Editing an antibody Fv against transcription elongation factor 1 homolog

The target was transcription elongation factor 1 homolog: MGKRKSKRKAPTKAKAVMPLDTQFNCPFCNHERVCEVKMDREKNVGYISCRVCSEDFQTNINYLSEPIDVYSDWVDACEQANNA

The starting Fv, with heavy (HC) and light (LC) chains each numbered sequentially: VH: QVQLVQSGAEVKKPGSSVKVSCKASGGLFDDDIIGWVRQAPGQGLEWVGSVVLSSGVANYARKFQGRVTITADKSSNIAYMELTSLRFEDTAVYYCARVLKEYDEEIGFIFYHGMDVWGQGTTVTVSS VL: QSALTQPPSASGSPGQSVTISCTGTYNDMRNDNYLSWYQQHAGKVPKLMIFEVSKRPSGVPDRFSGSKSGNTASLTVSGLQAEDEADYYCSSRGLTRAIYVFGGGTKLTVL

Here is the predicted structure of the unmutated complex.
């Protein structure tokens, strides 16, 4: 069985508005409320990115996971990568 | 359709600086990222850094931190890479490239990938 | 030395299949979005052949395919043709500092 094809498309315009309930401060560029979390509960993956510096991360989630858990995983992974 | 056209070849002395330009025909958008990649003679591809057009924030490979400045002028659709304190080992072809982006409508998120549009390259030769 | 490890060369006869490997650290390979392959003919600019592990940009023939298992990505070129003779680079983006990393390149020779 082949891989399921992506439904992603080339964007026609940049998104200008951050979702209010999922915004976090960027630990890399120190801008406030510029990191957006998206929870894909069908694929059990959480995504986070900074619209200012383009740093991003993804991690596995479960049904109990919340956006803050994705952010915390990101910070932890960055700390581990920097200490390695 | 975006095309990237770079400035011409440069011959520089050690210790000097070079500024390479990269003009986008067809325009650049706020959420575009322009990366810079170099290739020394007979060697592989090496990341230099990038700039996010919407914010002007640049990121640099650790090797170049402190010697490179990457900027963009949206009004003219030109990105720049300036490398200072040139050394003989900085001799390379310097490419600019646009990072491929996709919008995932189910997630409502822009995802970035590899570089899909490349400039023709700018040869920088550092010799005394 | 390169952040991602590729064999320095690979070869095959016309019509055969060749697979080029690319191995990195967990941190460099964990985000599938950035896992890409480039083709570079001598004297030419790199061309994106595969992105997001296995997707092809428009205009890239389906005889080029990609996969990943653990921290090792693979580019497979099937139905090998003379024009496939080129250098091939894998690339990804490390977890921190939004920097791309490249493999050292594989010179593919068509026999």
């Amino acid at each position: 069985m082949g891989k399921r094809k992506s439904k992603r498309k080339a964007p026609t315009k940049a998104k200008a508005v951050m979702p209010l309930d999922t915004q976090f401060n960027c630990p890399f560029c120190n801008h406030e409320r510029v990191c957006e979390v998206k929870m894909d509960r069908e694929k059990n993956v959480g995504y986070i990115s900074c619209r200012v510096c383009s740093e991003d991360f993804q991690t596995n989630i479960n049904y109990l996971s919340e956006p803050i858990d994705v952010y915390s995983d990101w910070v932890d992974a960055c700390e581990q990568a920097n200490n390695a | 359709q975006v095309q990237l056209v770079q400035s011409g070849a440069e011959v520089k002395k050690p210790g000097s600086s070079v500024k390479v330009s990269c003009k986008a025909s067809g325009g650049l958008f706020d959420d575009d990222i322009i990366g810079w990649v170099r290739q020394a003679p007979g060697q592989g591809l090496e990341w230099v850094g990038s700039v996010v057009l919407s914010s002007g924030v640049a990121n640099y490979a650790r090797k170049f931190q402190g010697r490179v400045t990457i900027t963009a002028d949206k009004s003219s659709n030109i990105a720049y890479m300036e490398l200072t304190s040139l050394r003989f080992e900085d001799t390379a072809v310097y490419y600019c490239a646009r990072v491929l982006k996709e919008y995932d409508e189910e997630i409502g998120f822009i995802f970035y990938h590899g570089m899909d549009v490349w400039g023709q390259g700018t040869t920088v030769t550092v010799s005394s | 030395q390169s952040a991602l490890t590729q064999p320095p060369s690979a070869s095959g006869s016309p019509g055969q299949s060749v697979t080029i490997s690319c191995t990195g650290t967990y941190n460099d390979m964990r985000n599938d979005n950035y896992l890409s392959w480039y083709q570079q003919h001598a004297g030419k600019v790199p061309k994106l052949m595969i992105f997001e592990v296995s997707k092809r940009p428009s205009g890239v023939p389906d005889r080029f395919s990609g996969s990943k298992s653990g921290n090792t990505a693979s580019l497979t070129v099937s139905g090998l043709q003379a024009e496939d003779e080129a250098d091939y680079y894998c690339s990804s983006r490390g977890l921190t500092r939004a920097i791309y990393v490249f493999g050292g390149g594989t010179k593919l020779t068509v026999l």

Nothing here was measured; all structures and binding effects are predictions.

Round 1. Following HC V52L, the target was predicted to be bound about as well as by the starting design. In CDR-H2, HC Val52 had rested against target Cys53, whereas the longer leucine lay against target Val52. Trading one hydrophobic contact for another in the same loop apparently offered little, and the edit was not kept.

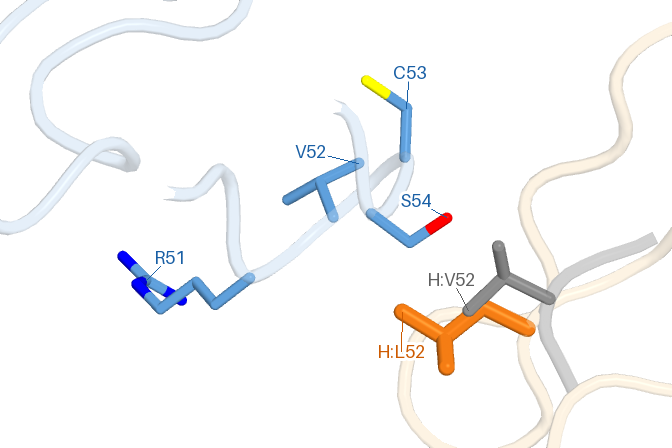
HC V52L beside target Val52 and Cys53, with the old side chain gray, the new one orange and the target's residues blue. Dashes in these pictures mark polar contacts in a single prediction; a bond that most other predictions lack is treated as absent in the text.

Round 2. With LC R93T + L95F, modelled binding dropped. In CDR-L3, LC Arg93 had grazed target Ser54, Glu55 and Asp56, while LC Leu95 sat against target Phe57 and Ala77. Removing a positive charge near two acidic residues may have hurt, but the variant could not be placed reliably, and neither edit was tested alone. Both were discarded.

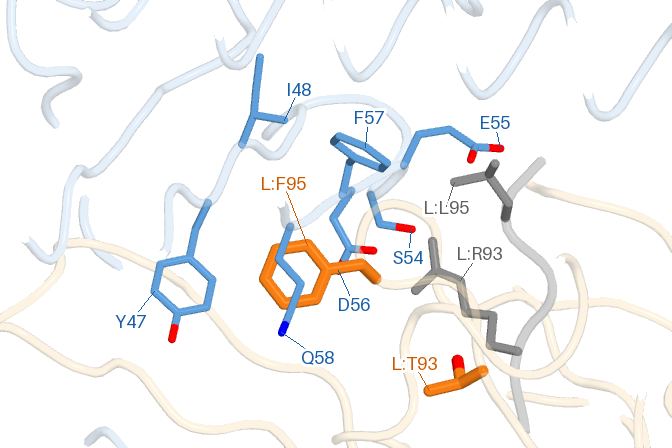
LC R93T + L95F laid onto the earlier pose, near target Glu55, Asp56 and Phe57.

Round 3. The bottom line on HC L100Y + LC A98I was greatly improved predicted binding. In CDR-H3, HC Leu100 had lacked a lasting contact, but tyrosine reached target Met1. LC Ile98 kept the alanine's backbone hydrogen bond to target Glu55 and added packing against Ser54. The binder also shifted, bringing HC Tyr112 onto target Ser54. Larger side chains plausibly filled empty space, though the credit could not be divided. This became the best design so far.

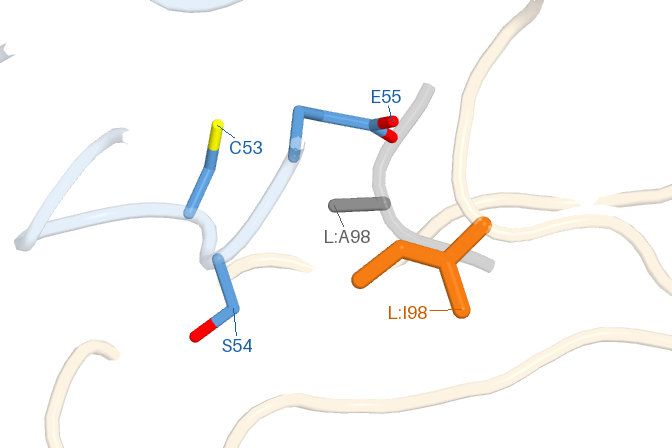
LC A98I beside target Cys53, Ser54 and Glu55.

Round 4. After LC R93Y + I98Q, the target was expected to be bound far more weakly than by the best design so far. LC Arg93 had by now formed salt bridges with target Glu55 and Asp56, which tyrosine could not supply, and glutamine put a polar group where LC Ile98 had packed against target Ser54. Either change could have mattered, as no trustworthy pose emerged. Neither was retained.

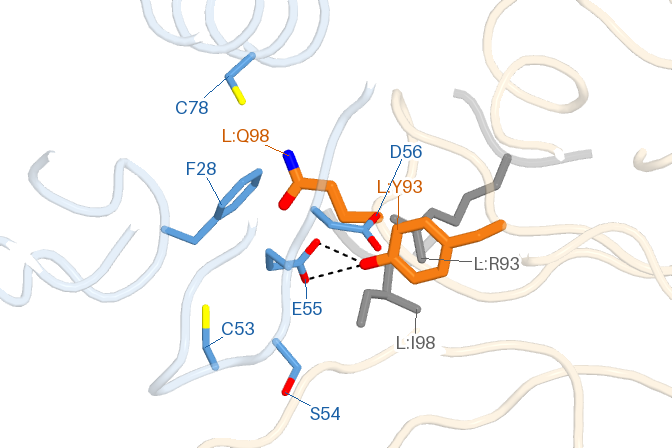
LC R93Y + I98Q near target Ser54, Glu55 and Asp56.

Round 5. HC S55V + LC R30V was tried, and binding fell in the model. HC Val55 still touched target Val52 but lacked the hydroxyl that had hydrogen-bonded to its backbone. In CDR-L1, LC Arg30 had contacted target Phe57 and the backbone of Gln58; valine held neither, and the pose moved. Losing hydrogen bond donors was a possible cause, and the pair was dropped.

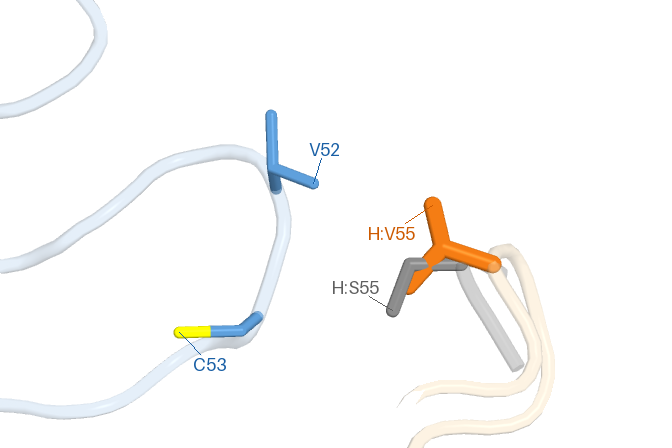
HC S55V beside target Val52 and Cys53, with the old binder laid onto the new pose.

Round 6. For HC Y112L, the verdict was better predicted binding. HC Tyr112 had pressed against target Ser54, whereas leucine only brushed Ser54 and Asp56. The binder resettled: HC Asn59 gained a hydrogen bond to target Glu55, LC Arg97 replaced LC Arg93 as that residue's salt bridge partner, and LC Thr96 reached target Ala77. The smaller side chain probably allowed a better fit elsewhere. This became the best design so far.

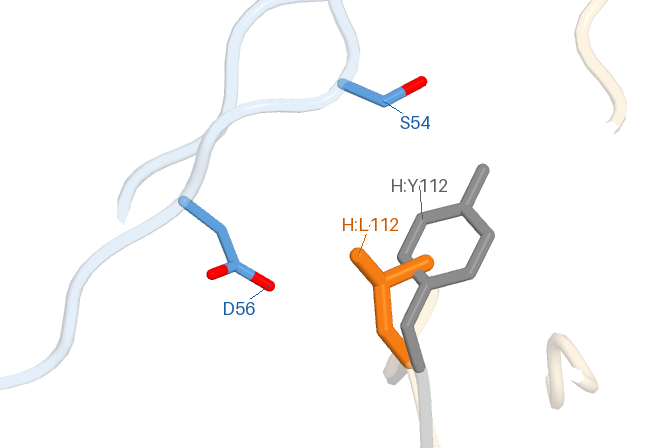
HC Y112L beside target Ser54 and Asp56.

Round 7. Following HC F111I, computed binding was much weaker than for the best design so far. HC Phe111, in CDR-H3, had lain against Tyr47 on a target strand, and the isoleucine variant found no dependable pose. A branched aliphatic side chain presumably could not replace the broad face of a ring, so phenylalanine stayed.

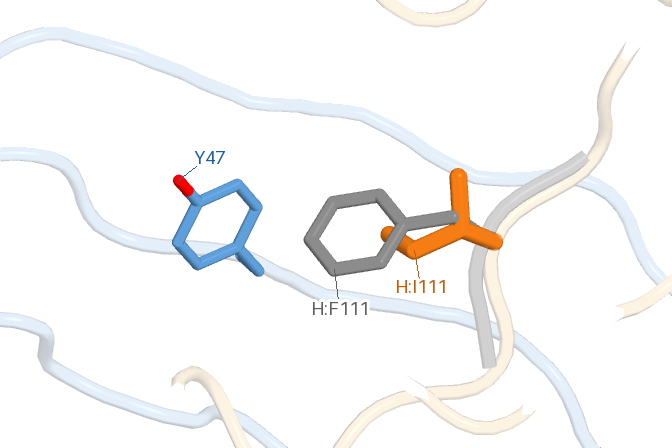
HC F111I laid onto the earlier pose, beside target Tyr47.

Round 8. Trying LC N33W sent predicted binding sharply down. LC Asn33, in CDR-L1, had hydrogen-bonded to target Gln58. Tryptophan packed against Gln58 and Tyr47 instead, and the salt bridge from LC Arg97 to target Glu55 disappeared. The position seemed to suit a small polar side chain better than a bulky ring, despite the added packing. The edit was set aside.

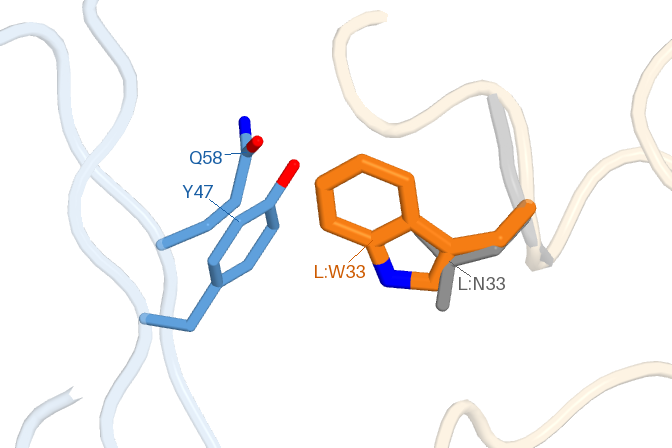
LC N33W beside target Tyr47 and Gln58, with the old binder laid onto the new pose.

Round 9. The upshot of HC G108S was essentially unchanged modelled binding. At this CDR-H3 position, glycine and serine alike only skimmed target Lys38. There appeared to be room for a side chain, but serine formed nothing new and was not adopted.

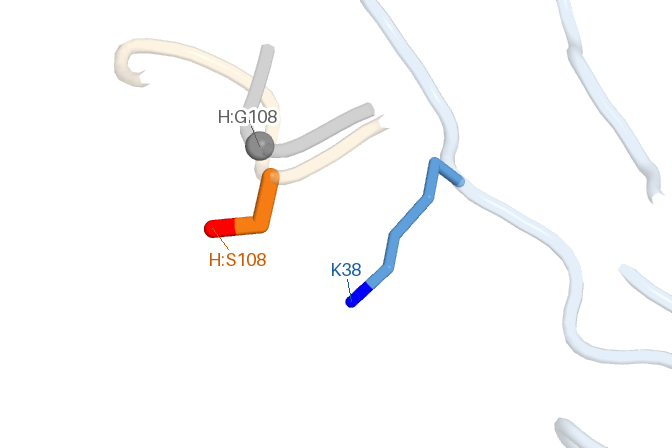
HC G108S beside target Lys38, with the old binder laid onto the new pose.

Round 10. With HC F111L + LC R30T, the target was predicted to be held far less well than by the best design so far. HC Leu111 lost the ring's contact with target Tyr47, LC Thr30 lost the arginine's hydrogen bond to the target Gln58 backbone, and the binder shifted. This agreed with round 7 on the value of the ring, although the LC edit may have contributed. Both were discarded.

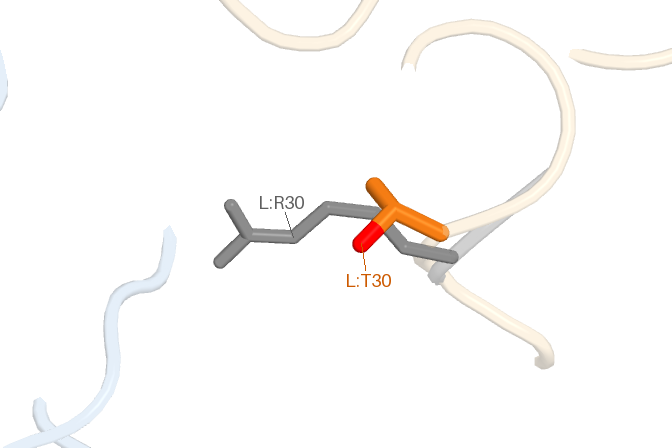
LC R30T, with the old binder laid onto the new pose and no target residue close enough to draw.

Round 11. When LC N33Y + T96V was tried, computed binding declined. LC Tyr33 gave up the hydrogen bond to target Gln58 and scarcely reached Gln58 or Tyr47, although LC Asn31 picked up a bond to Gln58. LC Val96 kept the threonine's contacts with target Ala77 and Cys78, in a helix, and added Phe57. Given round 8, the ring at LC position 33 was the likelier liability. Neither edit went forward.

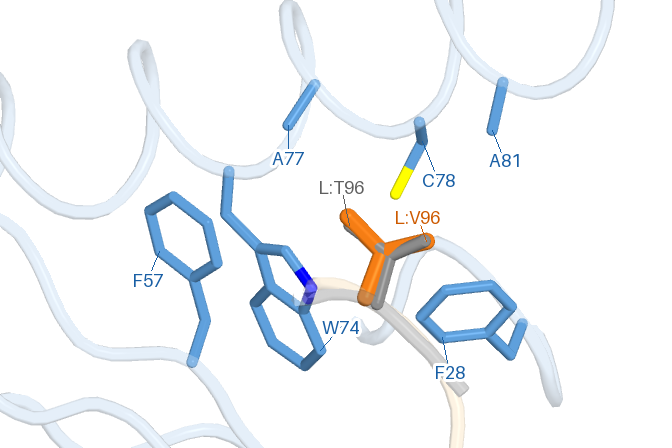
LC T96V among target Phe57, Ala77 and Cys78.

Round 12. The bottom line on LC N33F + R93Q was much poorer predicted binding. Phenylalanine could not reproduce the hydrogen bond from LC Asn33 to target Gln58, nor could neutral glutamine form the salt bridge from LC Arg93 to target Asp56. The variant had no reliable pose, so these explanations remained inferences. The pair was not kept.

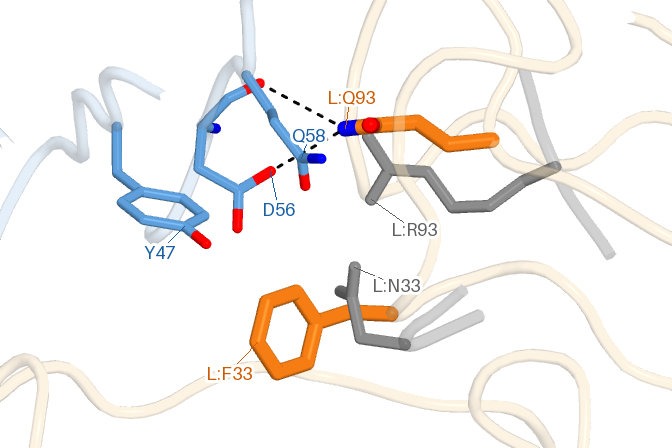
LC N33F + R93Q near target Tyr47, Asp56 and Gln58.

Round 13. Following HC E106R, the target was expected to be bound better than by the best design so far. HC Glu106, in CDR-H3, had made no persistent contact, and in the starting design it had sat near the like-charged target Glu42. Arginine formed salt bridges with target Asp40 and Glu42, which apparently outweighed its closeness to the positive Lys43. The charge reversal was carried forward.

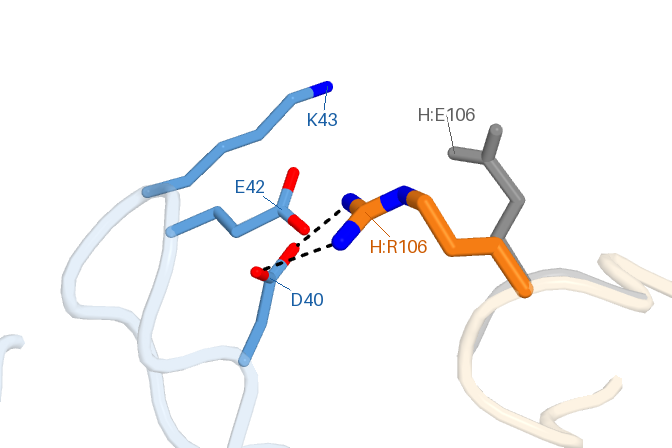
HC E106R beside target Asp40, Glu42 and Lys43.

Round 14. HC G108D + LC D32N was tried, and modelled binding held roughly steady. Where glycine had hardly touched target Lys38, HC Asp108 made a salt bridge and a backbone hydrogen bond. LC position 32 stayed out of regular contact, but LC Arg30, Asn31 and Asn33 all lost hold of target Gln58, which bonded to LC Tyr34 instead. Gains and losses may have cancelled, and the pair was not adopted.

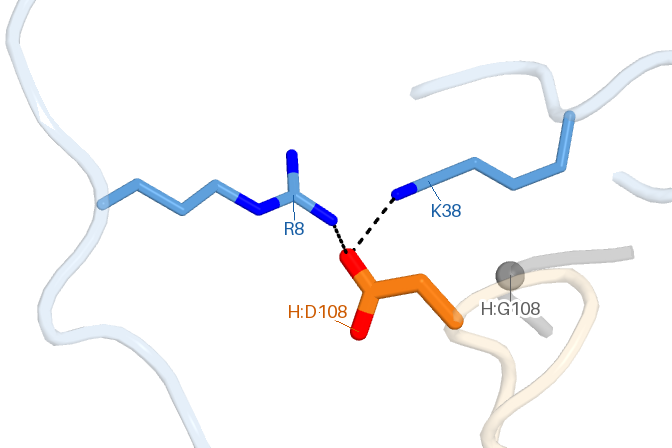
HC G108D near target Lys38 and Arg8, with the old binder laid onto the new pose.

Round 15. For HC V57I + HC G108D + LC G94S + LC L95W, the result was improved predicted binding. HC Ile57 extended the valine's contact with target Cys53 to Cys29, and HC Asp108 again paired with target Lys38. LC Trp95 covered target Phe57 and Ala77, where leucine had reached only Ala77. LC Ser94, like the glycine, made no stable contact, and LC Arg30 lost its bond to target Gln58. Broader packing and matched charges plausibly helped, but no edit was isolated. All four entered the best design so far.

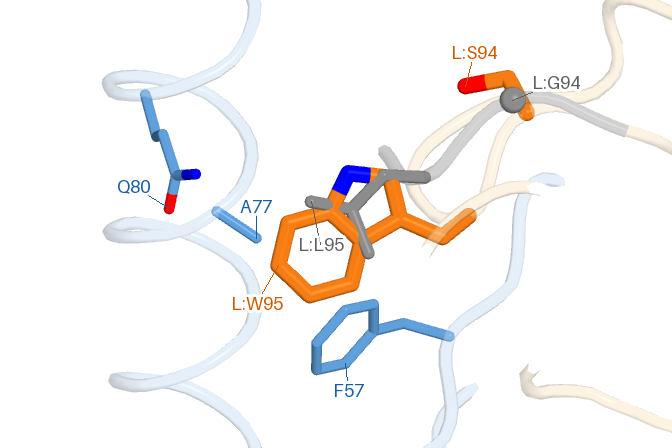
LC G94S + L95W near target Phe57, Ala77 and Gln80, with the old binder laid onto the new pose.

Round 16. After HC F111Y + HC L112I + LC N31G + LC R97G, predicted binding was far weaker than for the best design so far. HC Tyr111 preserved the contact with target Tyr47, and HC Ile112 remained marginal, brushing only target Asp56. The glycines removed the side chains through which LC Asn31 had packed against target Gln58 and LC Arg97 against target Phe28. The pose changed, and HC Ile33, Val52 and Asp108 lost packing too. Missing side chains and looser loops could have been responsible, though the edits were not separated. None was kept.

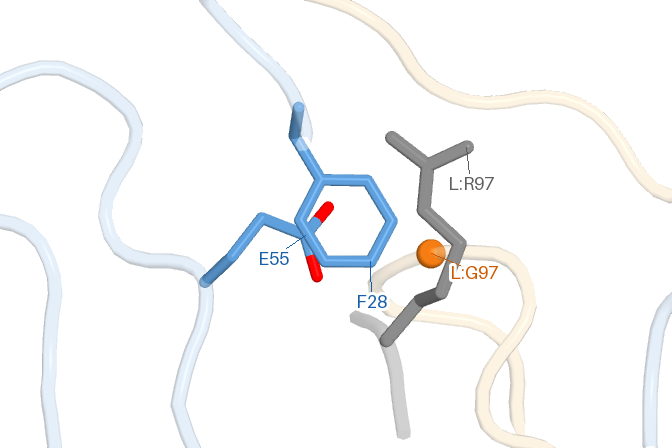
LC R97G beside target Phe28 and Glu55.

The best design overall came from round 15 and was predicted to bind far better than the start, with a confidently modelled interface. It carried HC V57I + L100Y + E106R + G108D + Y112L and LC G94S + L95W + A98I.

Its sequence was: VH: QVQLVQSGAEVKKPGSSVKVSCKASGGLFDDDIIGWVRQAPGQGLEWVGSVVLSSGIANYARKFQGRVTITADKSSNIAYMELTSLRFEDTAVYYCARVYKEYDERIDFIFLHGMDVWGQGTTVTVSS VL: QSALTQPPSASGSPGQSVTISCTGTYNDMRNDNYLSWYQQHAGKVPKLMIFEVSKRPSGVPDRFSGSKSGNTASLTVSGLQAEDEADYYCSSRSWTRIIYVFGGGTKLTVL

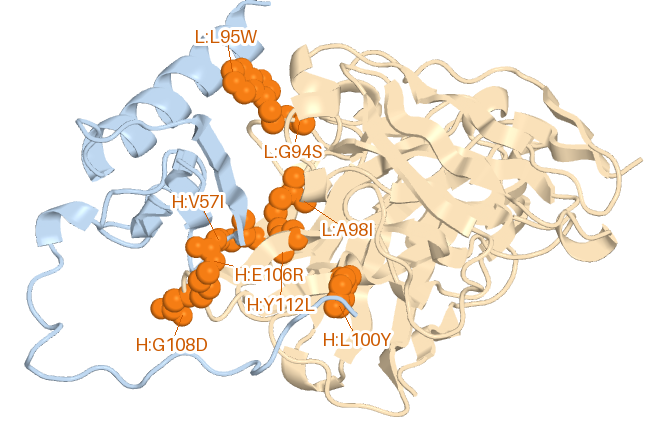
The whole final complex, with the target pale blue, the binder pale orange and side chains that differ from the start as orange spheres.

In CDR-H3, the predictions favored aromatic packing bordered by complementary charges. HC Phe111, Phe109 and Ile107 gathered around target Tyr47, although the last two were never varied. Arginine at HC 106 suited target Asp40 and Glu42, and leucine did better than tyrosine at HC 112. Aspartate at HC 108 paired with target Lys38, but its separate benefit was unproven.

Along the target's Ser54 to Gln58 strand, the favored design offered hydrogen bonds and a positive charge: HC Asn59 and the LC Ile98 backbone for Glu55, LC Arg93 for Asp56, and the small, polar LC Asn33 for Gln58. On either side, LC Trp95 and Thr96 covered target Phe57 and the adjoining helix, LC Arg97 lay against target Phe28, HC Ile57 met target Cys29 and Cys53, and HC Ser55 bonded to the target Val52 backbone.

The predictions argued most clearly against aliphatic replacements for HC Phe111 and bulky rings at LC 33. On evidence from combined edits only, they also discouraged removing the charge at LC 93, losing the hydroxyl at HC 55, shortening LC Arg30, placing glutamine at LC 98, or cutting LC 31 and 97 back to glycine.